Mutating a nanobody against YlbF

The target was the cell fate regulator YlbF (YheA/YmcA/DUF963 family) from Oscillospiraceae.

Target sequence: MNVIELTRQLGKAIQEDERYKKYEAACALNDTDTEIQNEIGKFNQMRQDLSVEMRKPDKDADRLTTLDHDIKELYEKIMAMPKMVEYNEAKADIDALMKSVYYILQQSANGEDPETCPAQAPSGCSGSCSTCGGCG

Starting nanobody, numbered sequentially along the chain: QVQLVESGGGLVQPGGSLRLSCVDSRSIPNPRQRNWYRQAPGKERELVAALGIPFFTEYADSVKGRFTISRDNAKNTVYLQMRDLKPEDTAVYYCNLENPGFPLFDPWGQGTQVTVSS

The two are predicted to dock like this:
């Protein structure tokens, strides 16, 4: 089996992975949840309102303080909603999977042994390997 | 193969408005961040607006309060509503998608020209 055929099988395995499926499902739930989307819409609008007020030569200090407080409070509310918590967990899992896949492929193209290299880059960018370390 | 098609550019006077559209012809089912970039002659391409997942918006400082990114999922379309246009907004505008985890991008398309002059 050549490199391209193996890569197509890897692509299929990614789409069948439970982390991929969970992430897609969490995104779809958020996209169609009216309450979550309304709260995100409010958040986006308040950030725009803050940006508009900040650019005024005669900006209202009380309004800036209120918007800043309400933006932070609303963000915390949104991030605590159950479907948003599930989304963030699923996103972290798929991000970690894809980072490992790309890291192993990158190290292989750089001449490292894909059978023995770690699945993740090491913390920090120090060591004797190339720029930011080898496999791991 | 063209996967993202930008439209809606044109010539407009300072203070005017335009709405750009970006249609995704690939029917990609997984969610992605949608971005608008622009490139003025002799300058680097810069991010203008982003519609993240799950749909938080971000804007470059130079356009905050003037530009609004939005979506119509039924039409696979992302919009950039530009208001109070200035000569420094003159550029070719591009849209693209970002994947979760790693930013793997398709080649840039042709873009749509926005020209702001009196």
């Amino acid at each position: 089996m050549n490199v391209i055929e193996l890569t197509r099988q890897l692509g299929k395995a990614i789409q069948e992975d439970e982390r991929y499926k969970k992430y897609e499902a969490a995104c779809a739930l958020n996209d169609t949840d009216t309450e979550i989307q309304n709260e995100i819409g409010k958040f986006n609008q308040m950030r725009q309102d803050l940006s508009v007020e900040m650019r005024k030569p005669d900006k209202d200090a009380d309004r800036l303080t209120t918007l800043d407080h309400d933006i932070k409070e609303l963000y915390e509310k949104i991030m605590a909603m159950p479907k948003m918590v599930e989304y963030n967990e699923a996103k972290a899992d798929i991000d970690a999977l894809m980072k490992s896949v790309y890291y192993i492929l990158q190290q292989s193209a750089n001449g490292e042994d894909p059978e023995t290299c770690p699945a993740q880059a090491p913390s920090g960018c120090s060591g004797s390997c190339s720029t930011c370390g080898g496999c791991g | 193969q063209v996967q993202l098609v930008e439209s809606g550019g044109g010539l407009v006077q300072p203070g005017g408005s335009l709405r750009l559209s970006c249609v995704d012809s690939r029917s990609i089912p997984n969610p992605r961040q949608r971005n608008w970039y622009r490139q003025a002659p002799g300058k680097e391409r810069e991010l203008v607006a982003a519609l993240g997942i799950p749909f938080f918006t971000e804007y470059a400082d130079s356009v905050k309060g003037r530009f609004t990114i939005s979506r119509d999922n039924a039409k696979n379309t992302v919009y950039l509503q530009m208001r109070d246009l200035k000569p420094e907004d003159t550029a070719v505008y591009y849209c693209n998608l970002e994947n979760p985890g790693f930013p793997l991008f398709d080649p840039w398309g042709q873009g749509t020209q926005v020209t702001v002059s009196s």

All structures and binding effects here were computed, not measured.

1. The first round paired F56V in the nanobody's CDR2 with F102L in CDR3. Phe56 had rested against the target's Ile40, Phe43, Tyr75, Ile78 and Met79, and Phe102 against its Met98. Computed binding fell steeply, and the variant could not be placed reliably on the target. Valine was probably too short to fill the hydrophobic site around Phe56, though either mutation could have contributed. The starting design remained the incumbent.

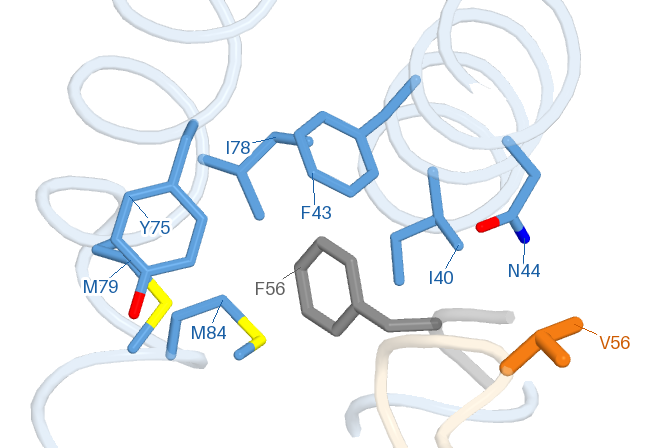
F56V, with the old side chain in gray, the new one in orange and target residues, including Ile40, Phe43 and Met79, in blue. Throughout, dashed lines are the polar contacts of just the one model drawn; some don't hold up in repeat predictions, and the text doesn't count them.

2. Next came N30R in CDR1 and P54I in CDR2. The binder's Asn30 had touched target Glu24, while Pro54 lay against the target's own Asn30, Ile40, Met84 and Tyr87. The pair outperformed the start in silico and became the incumbent. Arg30 leaned on target Tyr20 and hydrogen-bonded to it. Ile54 kept proline's partners except Ile40, and neighboring Ile53 lost a backbone hydrogen bond to Tyr87. Arginine's reach or isoleucine's fit on a largely nonpolar patch may explain the gain.

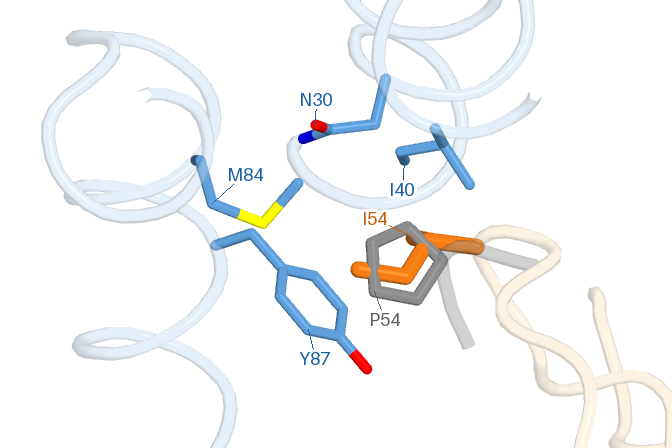
P54I beside target Asn30, Ile40, Met84 and Tyr87.

3. I54S was combined with F102L. Ile54 had covered target Asn30, Met84 and Tyr87, and Phe102 had touched target Met98 and Tyr102. Computed binding went down, so neither was kept. Ser54 hydrogen-bonded to the backbone of target Asn30 but gave up the packing, Leu102 sat against Lys99 and Tyr102, and the binder's Arg30 lost its bond to Tyr20. A small polar group was probably a poor trade for hydrophobic cover at position 54.

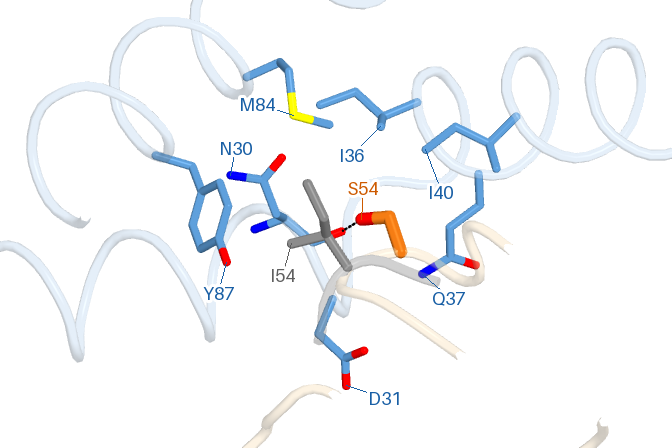
I54S near target Asn30, Met84 and Tyr87.

4. This round made R30T, F56L and T57S together. Arg30 had engaged target Tyr20, and Phe56 had occupied its hydrophobic site. Thr57 had hydrogen-bonded to target Asn44 and Arg47 through its backbone, with its side chain also engaging Asn44. The variant underperformed badly in silico, with no dependable binding mode, and was dropped. Each mutation shrank a contacting side chain, so the damage could not be pinned on one.

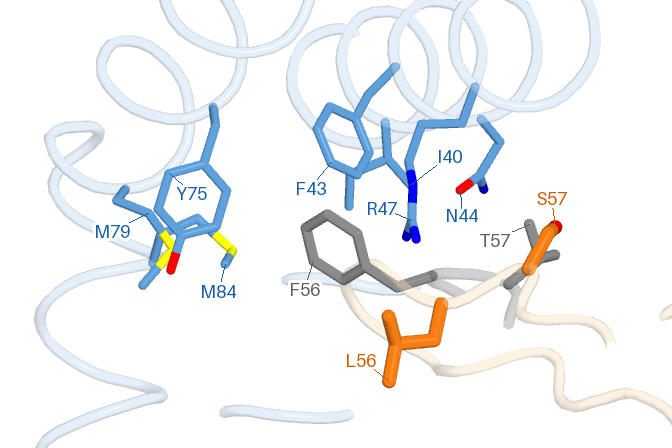
F56L and T57S with target Ile40, Phe43, Asn44 and Arg47.

5. I54W and P100Y introduced aromatic rings. Ile54 had sat on target Asn30, Met84 and Tyr87, while Pro100 in CDR3 only grazed target Lys91 and Asp95. The combination was computed to be unfavorable and was set aside. Trp54 kept the same partners, and Tyr100 added packing on Ile94, Asp95 and Met98, with hydrogen bonds to the first two. However, the binder's Arg30 lost its bond to Tyr20, Pro31 left Cys27, and Phe55 left Asp31. The extra bulk may have nudged the loops out of place.

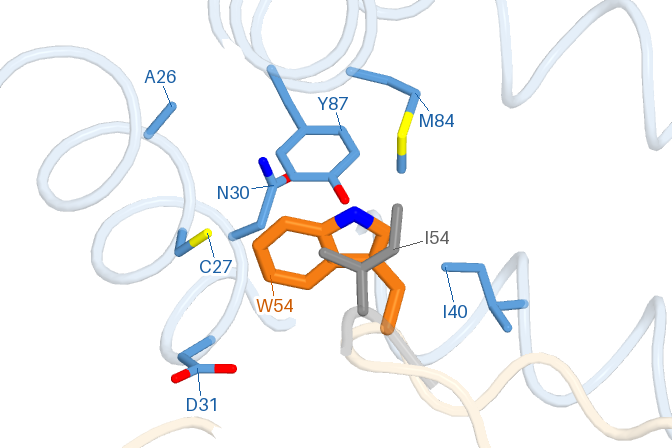
I54W among target Cys27, Asn30, Met84 and Tyr87.

6. P31D in CDR1 was tried with F56L. Pro31 had touched target Cys27, and Phe56 had contacted target Ile40, Phe43, Tyr75 and Met79. Computed binding dropped sharply, leaving no credible complex, and the incumbent stayed. Leucine may have been unable to replace the broad aromatic ring, and an aspartate near the target's acidic Glu24 could have added repulsion.

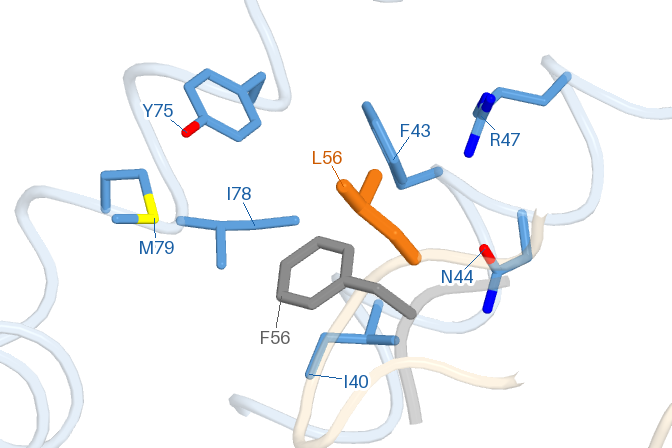
F56L with target Ile40, Phe43, Tyr75 and Met79.

7. The mutations here were I54E, F55I and G101D. Ile54 had lain on the target's Met84 and Tyr87 patch. Phe55 had touched target Asp31 and Gln37, with a backbone hydrogen bond to Asn44, and Gly101 had just brushed target Tyr102. The set was computed to be strongly unfavorable, gave no trustworthy placement and was discarded. Putting a carboxylate on the nonpolar patch at position 54 was one plausible cost among several.

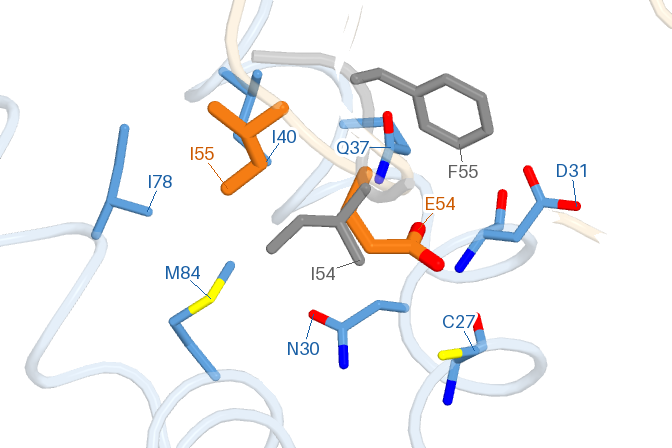
F55I and I54E laid onto the incumbent's pose, near target Asp31, Gln37 and Met84.

8. F56V returned alongside T57N, changing the ring that met target Ile40 and Phe43 and the threonine that bonded to target Asn44 and Arg47. This variant fell far short of the incumbent in silico and was rejected. With no reliable complex to inspect, the likeliest reading was an underfilled hydrophobic site, perhaps compounded by a poorer fit at Asn44.

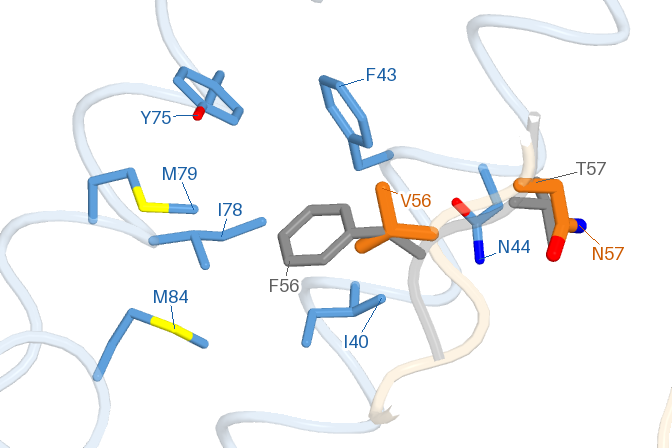
F56V and T57N overlaid on the incumbent's pose, beside target Ile40, Phe43 and Asn44.

9. F56L was then joined by Y59F, which removed the hydroxyl from a CDR2 tyrosine lying against target Gln48. Phe56 had been in its usual site by target Phe43 and Met79. Computed binding went far down, the placement was again uncertain, and neither mutation was kept. Every replacement of Phe56 had ended this way, whatever accompanied it, which suggested that the ring was an anchor.

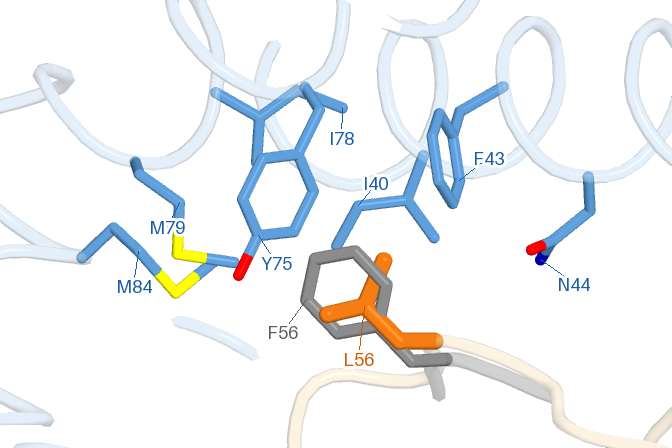
F56L surrounded by target Ile40, Phe43, Ile78 and Met79.

10. I53R, F55G and G101L came as a set. Ile53 had been in only light contact with target Tyr23, Cys27 and Tyr87, as had Gly101 with target Tyr102, while Phe55 lay on target Asp31 and Gln37. Computed binding went up, and all three entered the incumbent. Arg53 settled against Cys27, Gly55 preserved the backbone bond to Asn44, and Ile54 gained one to Gln37, although Arg30 lost its bond to Tyr20. Leu101 packed against target Tyr23, Ile94 and Met98, and its backbone bonded to Tyr102. Covering that hydrophobic surface and relaxing CDR2 with glycine may both have helped.

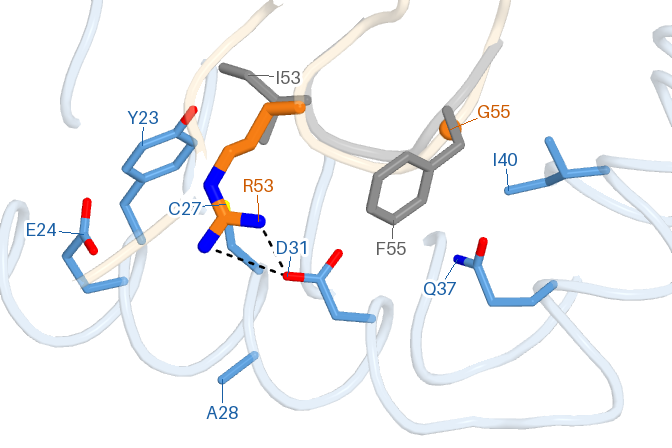
I53R and F55G near target Glu24, Cys27, Asp31 and Gln37.

11. I54V and L101F kept both positions hydrophobic. Ile54 had contacted target Cys27, Asn30, Met84 and Tyr87, and Leu101 had covered target Tyr23, Ile94 and Met98. Computed binding was essentially unchanged, so the incumbent stood. Val54 lost Cys27 but kept the other packing and the Gln37 bond. Phe101 exchanged Tyr23 for Asp95 and lost the Tyr102 bond. Both sites appeared to tolerate some variation in nonpolar shape.

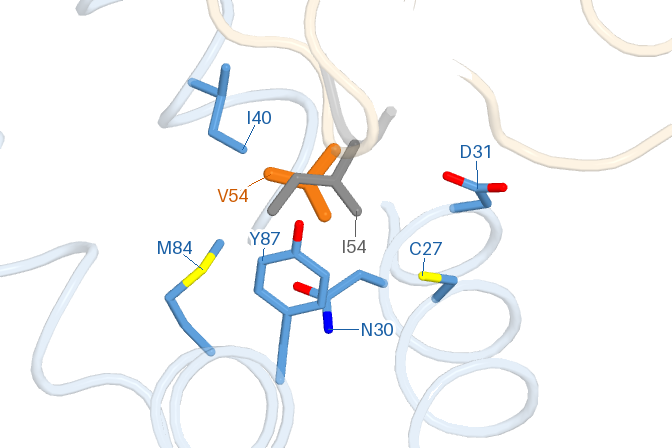
I54V against target Asn30, Met84 and Tyr87.

12. P31K in CDR1 and L104G in CDR3 changed residues that by then had no consistent contact with the target. The pair was computed to be favorable and was carried forward. Lys31 formed a salt bridge with target Glu24, Gly104 made no lasting contact, and Leu101 picked up target Tyr20. The new charge pair was the most direct explanation, though glycine could have helped by loosening CDR3.

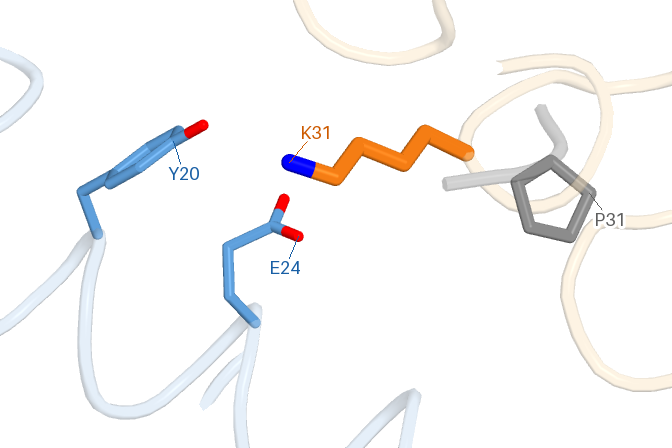
P31K with target Tyr20 and Glu24.

13. G55A and Y59M were both in CDR2, where Gly55 had bonded through its backbone to target Asn44 and Tyr59 had rested on target Gln48. The variant underperformed in silico and was not retained. Ala55 kept the Asn44 bond, but Met59 found no stable partner, and the framework's Gly65, Phe67 and Thr68 lost their hydrogen bonds to Gln48. Tyrosine may have been holding Gln48 in place for that network.

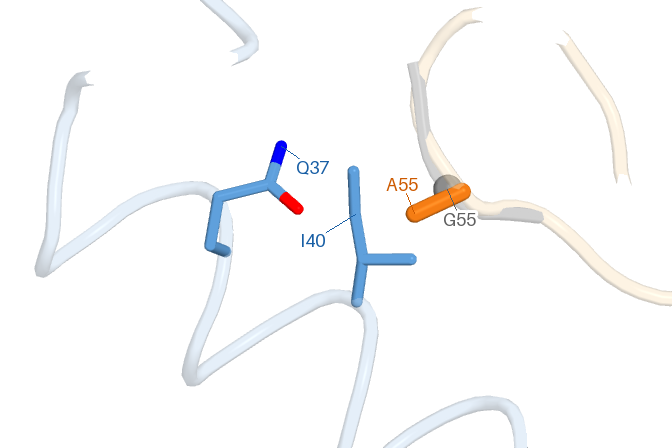
G55A beside target Gln37 and Ile40.

14. I54W was paired with Y59K. Ile54 had combined its packing with a backbone bond to target Gln37, and Tyr59 had lain on target Gln48. Computed binding fell a long way, and the incumbent stayed. Lys59 hydrogen-bonded to Gln48, but Gly65 no longer did. Trp54 lost Cys27 and the Gln37 bond, Phe56 slipped off target Met84, and Arg53 switched its salt bridge from target Glu24 to Asp31. Together these changes suggested that CDR2 had shifted into a poorer fit.

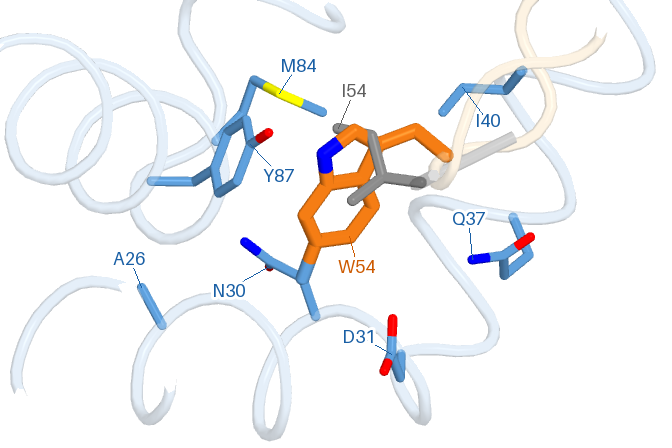
I54W near target Asn30, Gln37, Met84 and Tyr87.

15. F102L and D106G altered CDR3, where Phe102 had touched target Tyr102 and Asp106 had no regular partner. In silico the variant roughly matched the incumbent, which was kept. Leu102 still met Tyr102, and Gly106 stayed out of the interface. The ring at position 102 thus seemed dispensable, pointing to the accompanying mutations as the main problem in rounds 1 and 3.

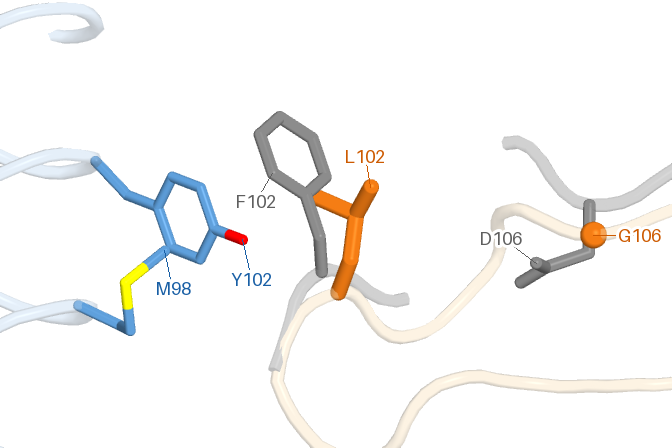
F102L and D106G, with target Met98 and Tyr102.

16. I54T, G55A and Y59W changed the residues that had met, respectively, the target's Met84 and Tyr87 patch, Asn44 and Gln48. They were computed to be highly unfavorable and were dropped. Thr54 retained only Tyr87, Ala55 kept its Asn44 bond, and Trp59 lay against Arg47 instead of Gln48. Gly65 again lost Gln48, Phe56 lost Met84, and Arg53 moved from Glu24 to Asp31. Weaker hydrophobic cover and a disturbed Gln48 network probably added up.

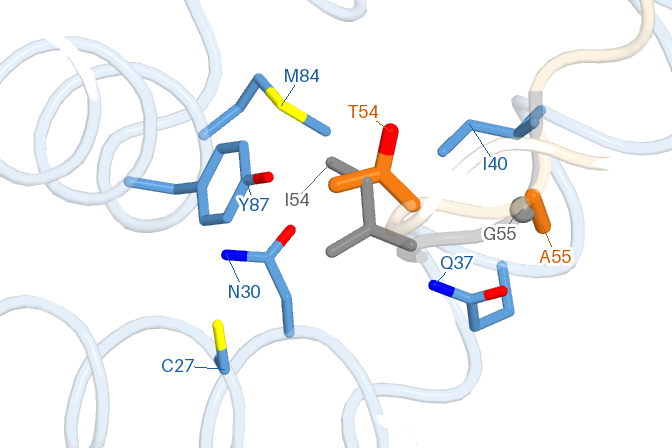
I54T and G55A near target Gln37, Ile40, Met84 and Tyr87.

17. G55V and Y59W replaced the glycine bonded to target Asn44 and the tyrosine on target Gln48. The variant underperformed by a wide margin in silico, could not be positioned with confidence, and was discarded. Phenylalanine had once been accommodated at position 55, so size alone was an unlikely cause. Valine, like isoleucine in round 7, branches next to the backbone and may have strained the loop, though Trp59 could equally have been responsible.

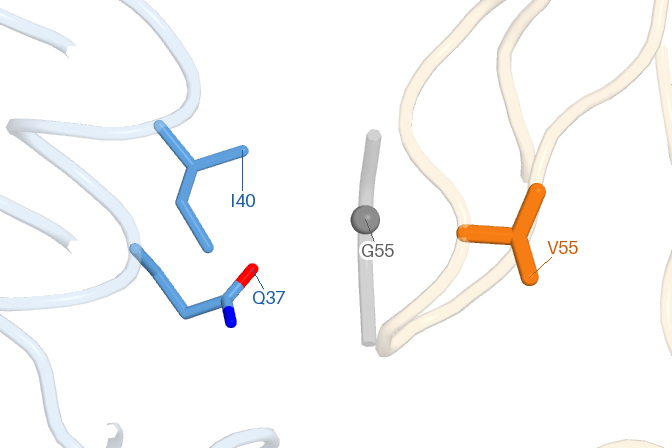
G55V superimposed on the incumbent's pose, beside target Gln37 and Ile40.

The best design was the incumbent from round 12, carrying N30R, P31K, I53R, P54I, F55G, G101L and L104G. It far outperformed the start in silico, with a confidently predicted interface.

Final sequence: QVQLVESGGGLVQPGGSLRLSCVDSRSIPRKRQRNWYRQAPGKERELVAALGRIGFTEYADSVKGRFTISRDNAKNTVYLQMRDLKPEDTAVYYCNLENPLFPGFDPWGQGTQVTVSS

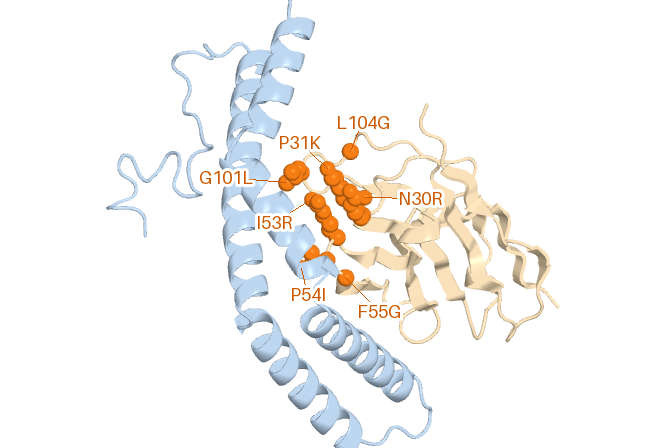
The final complex, with the target in pale blue, the binder in pale orange and side chains that differ from the start as orange spheres.

For this target, the predictions favor an interface built on CDR2. They favor keeping Phe56 against target Ile40, Phe43, Met79 and Met84, with a medium-sized hydrophobe, isoleucine or valine, at position 54 over Met84 and Tyr87. Gly55 and Thr57 supply hydrogen bonds to target Asn44, Glu58 pairs with Arg47, and Tyr59 sits on Gln48 beside the framework's hydrogen bonds. Around this core, they favor positive side chains at positions 31 and 53 facing target Glu24, and leucine or phenylalanine at position 101 against target Ile94. Positions 102, 104 and 106 look more forgiving.

The predictions disfavor smaller aliphatic residues at position 56, polar residues or tryptophan at 54, valine or isoleucine at 55, and replacing Tyr59. Because mutations were always tested in combination, each preference is an inference, with Phe56 the best supported.